Side-chain changes in a helical minibinder against the RNA polymerase subunit Rpo10

The target is the DNA-directed RNA polymerase subunit Rpo10, a small zinc-binding protein, and the binder is an 87-residue helical minibinder. The site poses a mixed chemical problem. Greasy residues of the target (Ile2 and Phe8 in its N-terminal loops, Leu65, Ile66 and Val69 on a helix) lie among charged and polar ones: Arg56, Arg57, His62, Asp64 and Glu68. A binder must cover the first group without leaving the second poorly matched. All structures and outcomes here are computed: a score derived from a structure prediction model, not an assay, decides whether a design gains or loses, and whether any of them binds in reality is unknown.

Target sequence: MIIPVRCFSCGRVIASDYVRFTEACTKIINETGREPRGEEKAKILDDLGVKRYCCRRMILSHKDLIDEVLPY

Starting binder sequence: SSEYERYAEVFAGVGKSPEERREIREFARSPENKEMREVMRFHIRVLVKMSDEKAERWFRDINEMSGVPASDEDVRRFLEMVEEMRQ

Structure prediction before any mutation:
């Protein structure tokens, strides 16, 4: 599975934040039976300390595009 | 220029100044960023399979969730890029 190492915009290393983001999303799915809402995803990013909008967009977009091509 | 510079500018440039967009293009073409270009290629491959309606809704949604909504011009540029990549 492709893991994004760097943000396209600022070059900041985001690989570990992405992995933690996907783990938090999976926890919500396991607990609720549904995909996380946008505000829940935003909360996860806040909790991880991902503040830059470009990094947030990168993480959000990559997760969605990976999900589009399931299974991985 | 390359499809990676185009994609980087159109996607990564939402909410960025002209100078920031130039830096993003230079960054995307840098030899040391091969891994980044592989991720961009993956993004492009998925996006070209979406309908324009789905791609537009998705692009608007992810930018809104990030905190910087895409303008209508940003969306137009994005969809033009996706169509170019389908060719």
């Amino acid at each position: 599975m492709i893991i994004p190492v760097r943000c396209f915009s600022c070059g900041r290393v985001i690989a570990s934040d992405y992995v933690r983001f996907t783990e938090a999303c999976t926890k919500i799915i396991n607990e609720t039976g549904r995909e996380p809402r946008g505000e829940e995803k935003a909360k996860i990013l806040d909790d991880l300390g991902v503040k830059r909008y470009c990094c947030r967009r990168m993480i959000l977009s990559h997760k969605d595009l990976i999900d589009e091509v399931l299974p991985y | 220029s390359s499809e990676y510079e185009r994609y980087a500018e159109v996607f990564a440039g939402v909410g960025k100044s002209p100078e920031e967009r130039r830096e993003i293009r230079e960054f995307a073409r840098s030899p040391e960023n091969k891994e980044m270009r592989e991720v961009m290629r993956f993004h492009i491959r998925v996006l070209v399979k979406m309908s324009d309606e789905k791609a537009e809704r998705w692009f608007r949604d992810i930018n809104e969730m990030s905190g910087v909504p895409a303008s209508d011009e940003d969306v137009r540029r994005f969809l033009e890029m996706v169509e170019e990549m389908r060719q």

In the starting model, helix 3 of the binder runs over the greasy patch, helix 1 covers Phe8, and helix 4 lies along Arg57, Ser61 and Asp64. This starting binder is the first template. Each design is compared with the current template and replaces it only if it is superior by the score.

The first design carries Val46→Tyr, in the middle of helix 3. The valine packs against the target's Leu65, Glu68 and Val69. By the score the tyrosine design is inferior, a plain predicted loss, and the template stands. Tyr46 keeps only Val69, and two neighbouring binder contacts also disappear, Met50 with Glu68 and Trp58 with Asp64. The larger ring probably fits less well where a compact side chain sat.

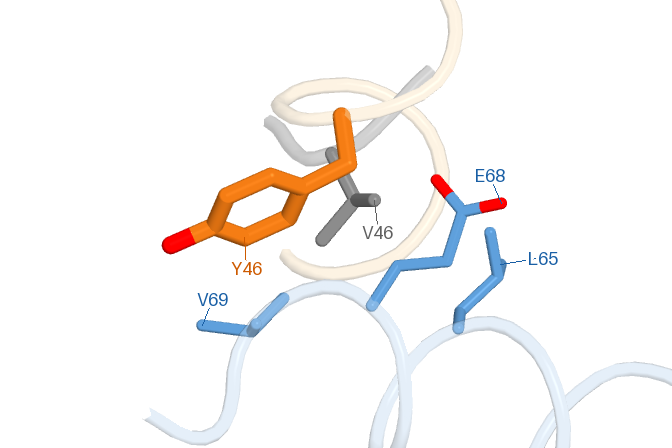
Close-up of Val46→Tyr, with the old side chain in gray, the new one in orange and the target's Leu65, Glu68 and Val69 in blue. Each close-up shows one of several predicted models, with close polar atoms joined by dashes; the text follows the consensus of the predictions, so the two can differ.

On helix 4, Ser66 rests against the target's Arg56 and Arg57. The change Ser66→Gln puts a longer polar side chain there. The score registers no clear change, so the template is kept. The glutamine does reach further, touching Tyr53 as well as both arginines and hydrogen-bonding to Arg56. A plausible reading is that these polar contacts at the rim are worth little more than those of the serine.

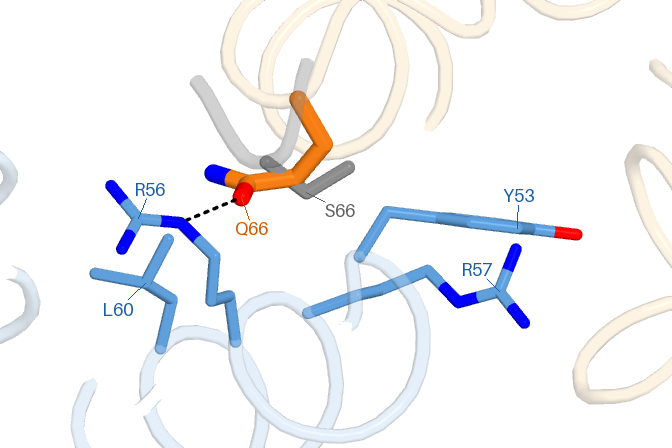
Close-up of Ser66→Gln, with the target's Tyr53, Arg56, Arg57 and Leu60.

Phe42, on helix 3, covers a broad greasy surface on the target: Ile2, His62, Leu65, Ile66 and Val69. In the next design it becomes a long, charged side chain, Phe42→Arg. Here too the prediction is neutral, and the template stays as it was. Arg42 retains only Ile2 and Ile66, while the binder's Lys54 gives up its salt bridge with Glu68 and touches Tyr72 instead. With so much contact gone a loss might be expected, and the modelled contacts do not explain its absence.

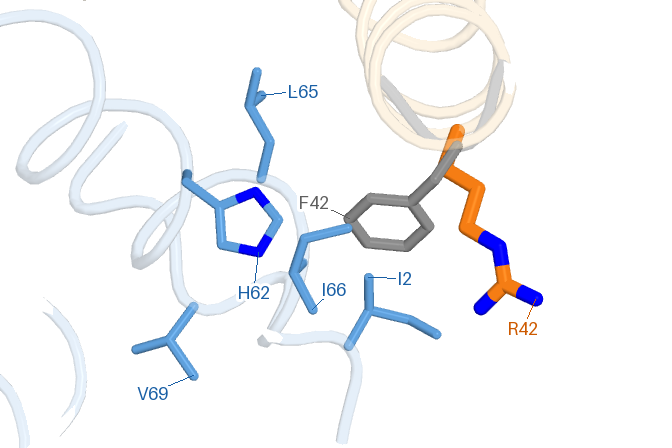
Close-up of Phe42→Arg, with the target's Ile2, His62, Leu65, Ile66 and Val69.

Asn63→Leu is a change on helix 4, where the asparagine hydrogen-bonds to the target's Arg57. The design scores below the template, a plain predicted loss, and is not carried forward. Leu63 still lies against Arg57 but can no longer hydrogen-bond to it through its side chain; contacts of Phe11 with Phe8 and of Met50 with Glu68 vanish too. Losing a polar partner for a charged arginine is the likely cost.

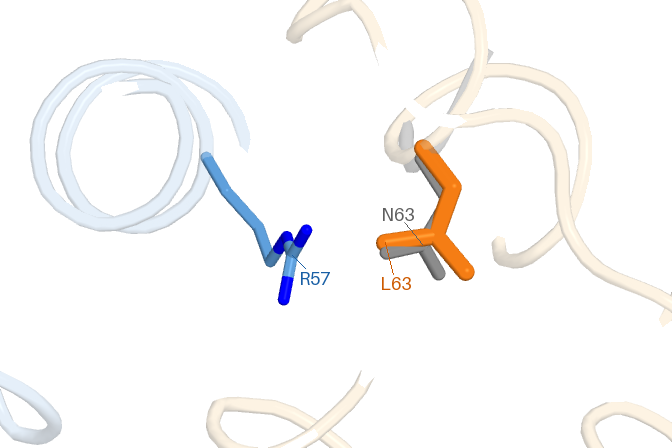
Close-up of Asn63→Leu, with the target's Arg57.

Just beyond helix 4, in a loop, Gly67 comes close to the target's Tyr53 without making much of it. The change is Gly67→Arg. No clear difference from the template emerges, and the template remains. The new arginine packs on Tyr53 but also sits near the target's Arg56, which carries the same charge. The gain in contact and the repulsion may roughly cancel.

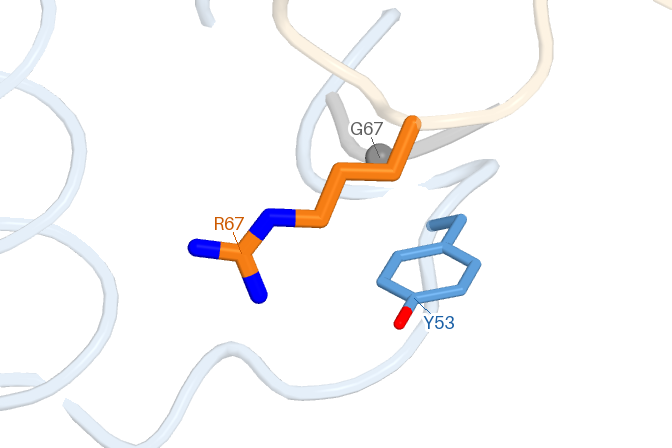
Close-up of Gly67→Arg, with the target's Tyr53.

Two changes on helix 4 arrive together in the following design: Ile62→Val and Ser66→Gly. In the template, Ile62 packs on the target's Arg57 and Ser61, and Ser66 on Arg56 and Arg57. The pair brings a predicted gain, and this design becomes the new template. Val62 holds on to Ser61, Gly66 makes only slight contact, and the backbone of the binder's Gly15 now hydrogen-bonds to Tyr53. In exchange, the hydrogen bond from Trp58 to Asp64 is lost, as is His43's contact with Met58. Smaller side chains may let helix 4 settle more comfortably, but the share of each change cannot be separated.

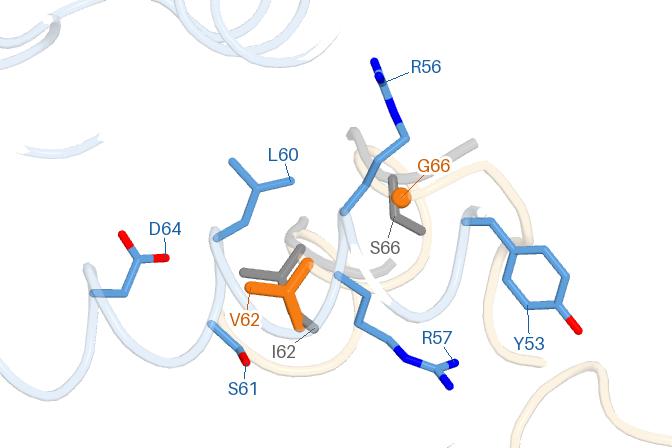
Close-up of Ile62→Val and Ser66→Gly, with the target's Tyr53, Arg56, Arg57, Leu60, Ser61 and Asp64.

Val39 sits on helix 3 facing the target's Pro4 and Phe8, and the change there is Val39→Gln. The predicted loss is large, and the template is retained. On paper the glutamine looks well connected: it touches Ile2, Pro4 and Phe8, and its side chain hydrogen-bonds to the backbone of Ile3. The likely difficulty is polarity, since an amide group is placed among greasy neighbours, and the added hydrogen bond does not appear to compensate.

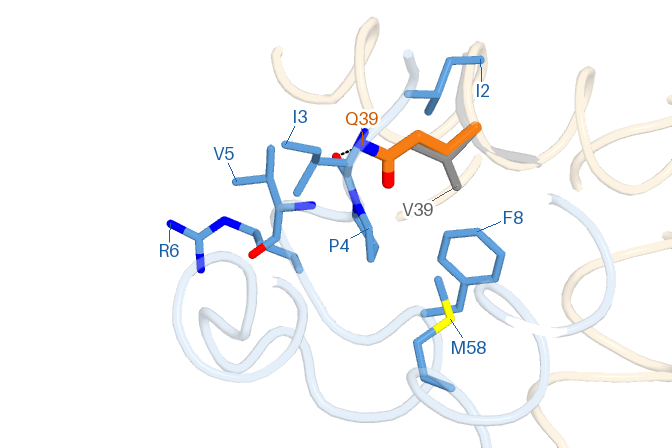
Close-up of Val39→Gln, with the target's Ile2, Ile3, Pro4, Val5, Arg6, Phe8 and Met58.

Phe11→Gln falls on helix 1, where the phenylalanine packs against the target's Phe8, Arg57 and Ser61. The resulting design is inferior by the score, though less severely than the glutamine at position 39, and the template does not change. Gln11 keeps Phe8 and hydrogen-bonds to Ser61, but its contact with Arg57 goes. Backbone hydrogen bonds from Ala12 to Ser9 and from Gly15 to Tyr53 are also missing. One polar bond seems a poor replacement for an aromatic ring beside Phe8.

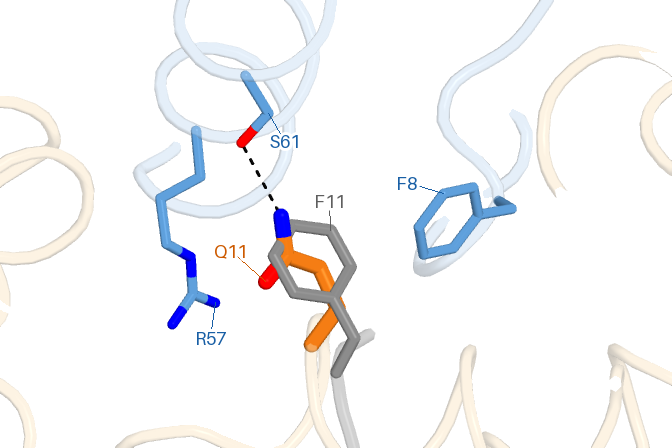
Close-up of Phe11→Gln, with the target's Phe8, Arg57 and Ser61.

Position 46 on helix 3 changes again, now as Val46→His, with the valine still resting on the target's Leu65, Glu68 and Val69. A large predicted loss follows, and the design is set aside. His46, like the earlier tyrosine, keeps only Val69, and Met50 again loses Glu68. Both replacements are bulkier and more polar than valine, which suggests that this spot favors a small, greasy side chain.

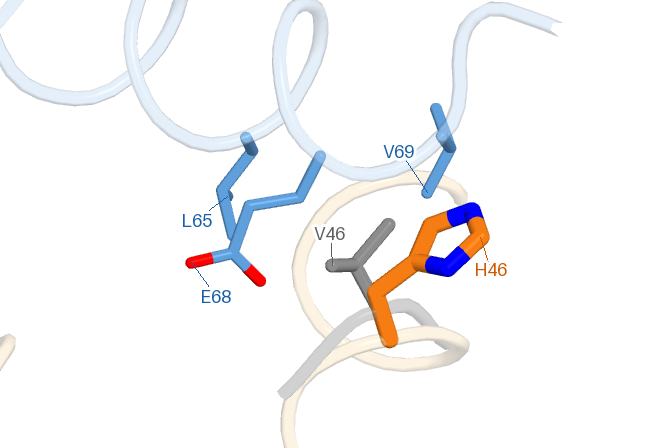
Close-up of Val46→His, with the target's Leu65, Glu68 and Val69.

His43, near the center of helix 3, packs on the target's Phe8, His62 and Leu65 and hydrogen-bonds to His62. The change His43→Ser cuts it down to a small polar residue. By the score this design is far inferior, and the template is unchanged. Ser43 barely reaches Leu65, and the hydrogen bond to His62 is gone. Ala12 and Gly15 also lose backbone hydrogen bonds, to Ser9 and Tyr53. Serine is probably too short to fill the space the histidine occupied.

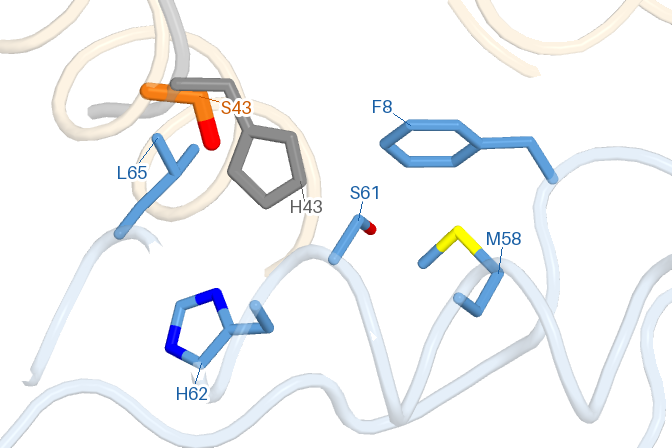
Close-up of His43→Ser, with the target's Phe8, Met58, Ser61, His62 and Leu65.

The opposite change in size at the same position is His43→Trp, made against the same histidine contacts. It too brings a large predicted loss, so His43 stays in the template. Trp43 actually gathers more contacts, adding Met58 and Ser61 to Phe8, His62 and Leu65, and it keeps a hydrogen bond to His62. On helix 1, however, Tyr7 loses Phe8, Phe11 loses Arg57, and Ala12 loses its backbone hydrogen bond to Ser9. The bulk of the tryptophan may be pushing its surroundings out of place.

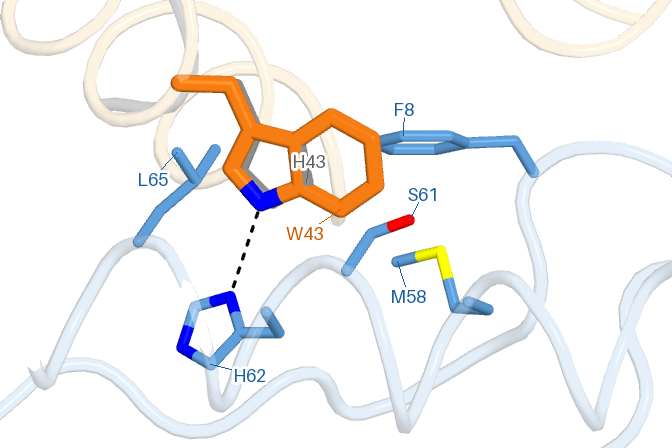
Close-up of His43→Trp, with the target's Phe8, Met58, Ser61, His62 and Leu65.

Phe27, on helix 2, lies at the edge of the site and only grazes the target's Phe8, Ser9, Cys10 and Gly11. The change is Phe27→Leu. This design is superior by the score and becomes the template. Leu27 makes equally light contact, now including Cys7, and Met65 on helix 4 newly packs on Gly38. Such small differences do not account for the predicted gain, whose origin stays open.

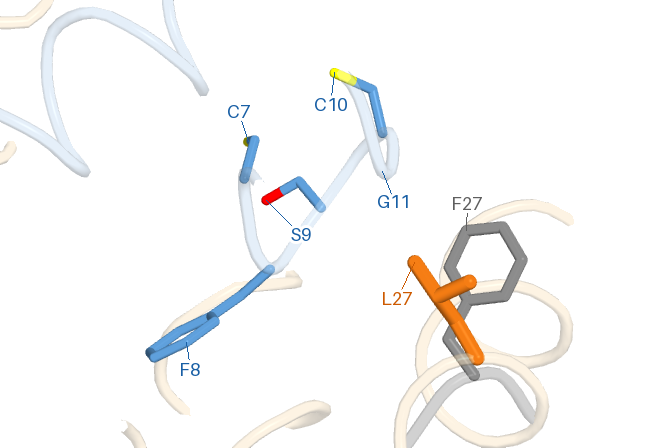
Close-up of Phe27→Leu, with the target's Cys7, Phe8, Ser9, Cys10 and Gly11.

Phe42 on helix 3, still spread over the target's Ile2, His62, Leu65, Ile66 and Val69, is altered once more, this time to a flexible greasy residue: Phe42→Met. A plain predicted loss results, and the phenylalanine is kept. Met42 holds only Ile2 and Ile66, even though Leu47, Trp58 and Val62 pick up contacts with Leu65, Asp64 and Leu60. Arginine kept the same two contacts without a clear penalty on an earlier template, so lost contact alone cannot be the whole reason.

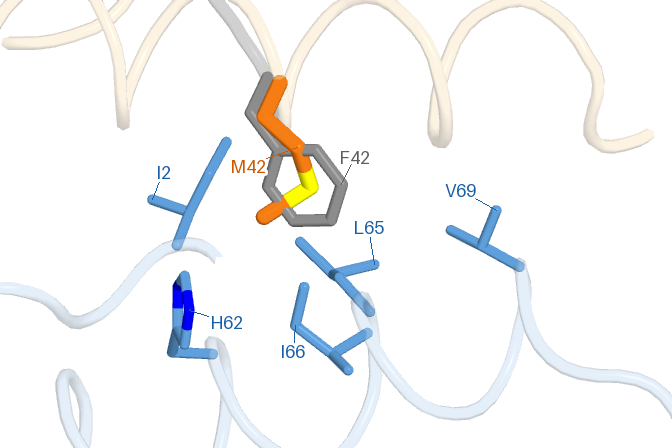
Close-up of Phe42→Met, with the target's Ile2, His62, Leu65, Ile66 and Val69.

In the loop after helix 1, Lys16 packs on the target's Cys54. The change Lys16→Phe exchanges a charged chain for an aromatic ring. The result is a predicted gain, and the design is adopted as the template. Phe16 keeps Cys54 and adds Ser9 and Tyr53, at the modest expense of Met36's contact with Arg6. A flat, greasy ring probably suits the neighbourhood of Tyr53 better than a charged chain.

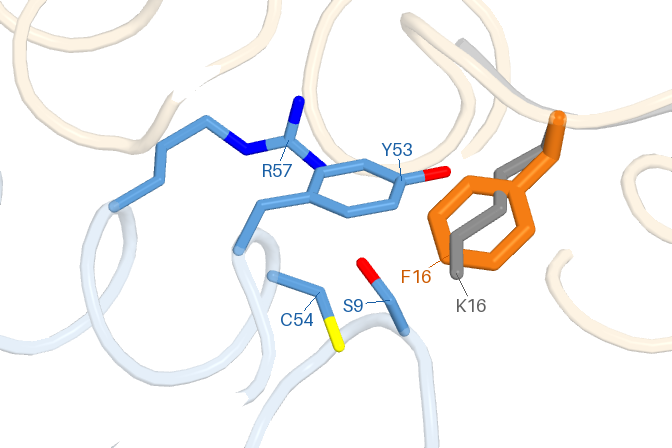
Close-up of Lys16→Phe, with the target's Ser9, Tyr53, Cys54 and Arg57.

The same loop position then carries Phe16→Ile, starting from a ring that touches the target's Ser9, Tyr53 and Cys54. The score falls far below the template, which keeps its phenylalanine. Ile16 has no steady contact with the target. Met65 also leaves Gly38, while Trp58 regains its hydrogen bond to Asp64. Isoleucine is greasy but shorter and not aromatic, so reach or ring character, or both, appear to matter here.

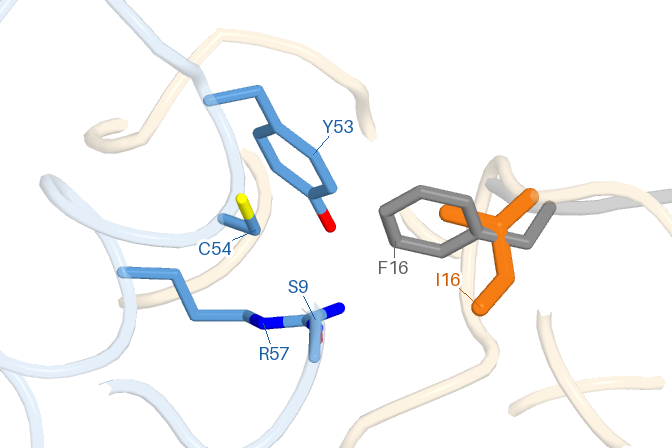
Close-up of Phe16→Ile, with the target's Ser9, Tyr53, Cys54 and Arg57.

Gly13→Ala adds a single methyl group near the end of helix 1, where the glycine barely meets the target's Arg57. The score shows no clear change, and the template stands. Ala13 meets Arg57 just as lightly, and the only contact lost is that of the neighbouring Ala12 with Ser9. So small a change at a point of slight contact would be expected to matter little.

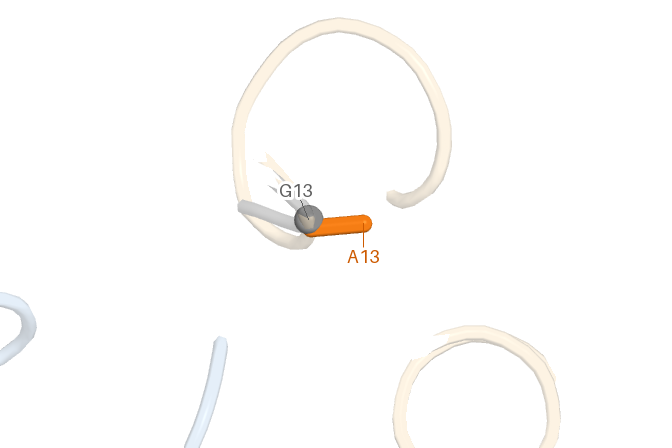
Close-up of Gly13→Ala, where no target residue is close enough to be drawn.

The best design overall is therefore the one that gained Lys16→Phe, which also carries Ile62→Val, Ser66→Gly and Phe27→Leu. It is predicted to be far superior to the starting binder, and its modelled interface is confident. Val62 now touches Arg57, Leu60 and Ser61, Met65 covers Gly38, Lys41 and Leu60, and the salt bridge between the binder's Lys54 and the target's Glu68 is in place.

Best binder sequence: SSEYERYAEVFAGVGFSPEERREIRELARSPENKEMREVMRFHIRVLVKMSDEKAERWFRDVNEMGGVPASDEDVRRFLEMVEEMRQ

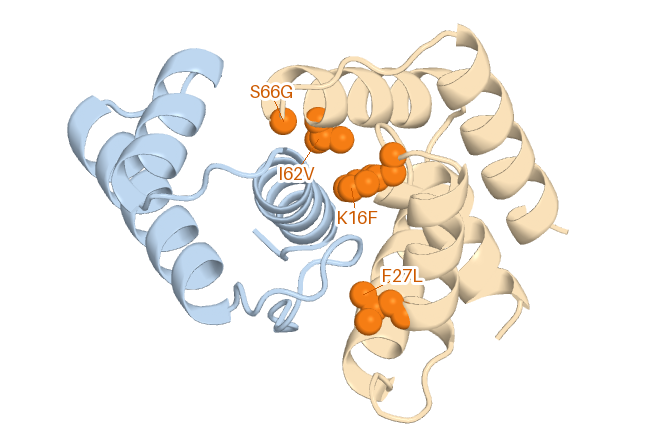
The whole final complex, with the target in pale blue, the binder in pale orange and the side chains that differ from the start as orange spheres.

Taken together, the predictions favor a binder whose helix 3 meets the greasy patch with side chains of the right size. Position 46 wants a compact, greasy residue such as valine; tyrosine and histidine both lose. Position 39 likewise favors valine over a polar glutamine. Position 43 favors histidine, which packs and hydrogen-bonds to His62, while both a much smaller and a much larger residue cost heavily. At position 42 phenylalanine is preferred to methionine, but the neutral arginine leaves the rule uncertain.

On helix 1, position 11 favors an aromatic residue against Phe8, and in the loop that follows, position 16 favors phenylalanine beside Tyr53 and Cys54 over lysine or isoleucine. On helix 4, position 63 is best left able to hydrogen-bond to Arg57. Small residues at 62 and 66 are favored as a pair, with their separate merits unresolved, and leucine at 27 is favored for reasons the contacts do not show. Positions 13 and 67 tolerate the changes made there, with little to gain. What the predictions advise against is polar groups set among the greasy residues, bulk forced into helix 3, and the assumption that more contacts always make a better design.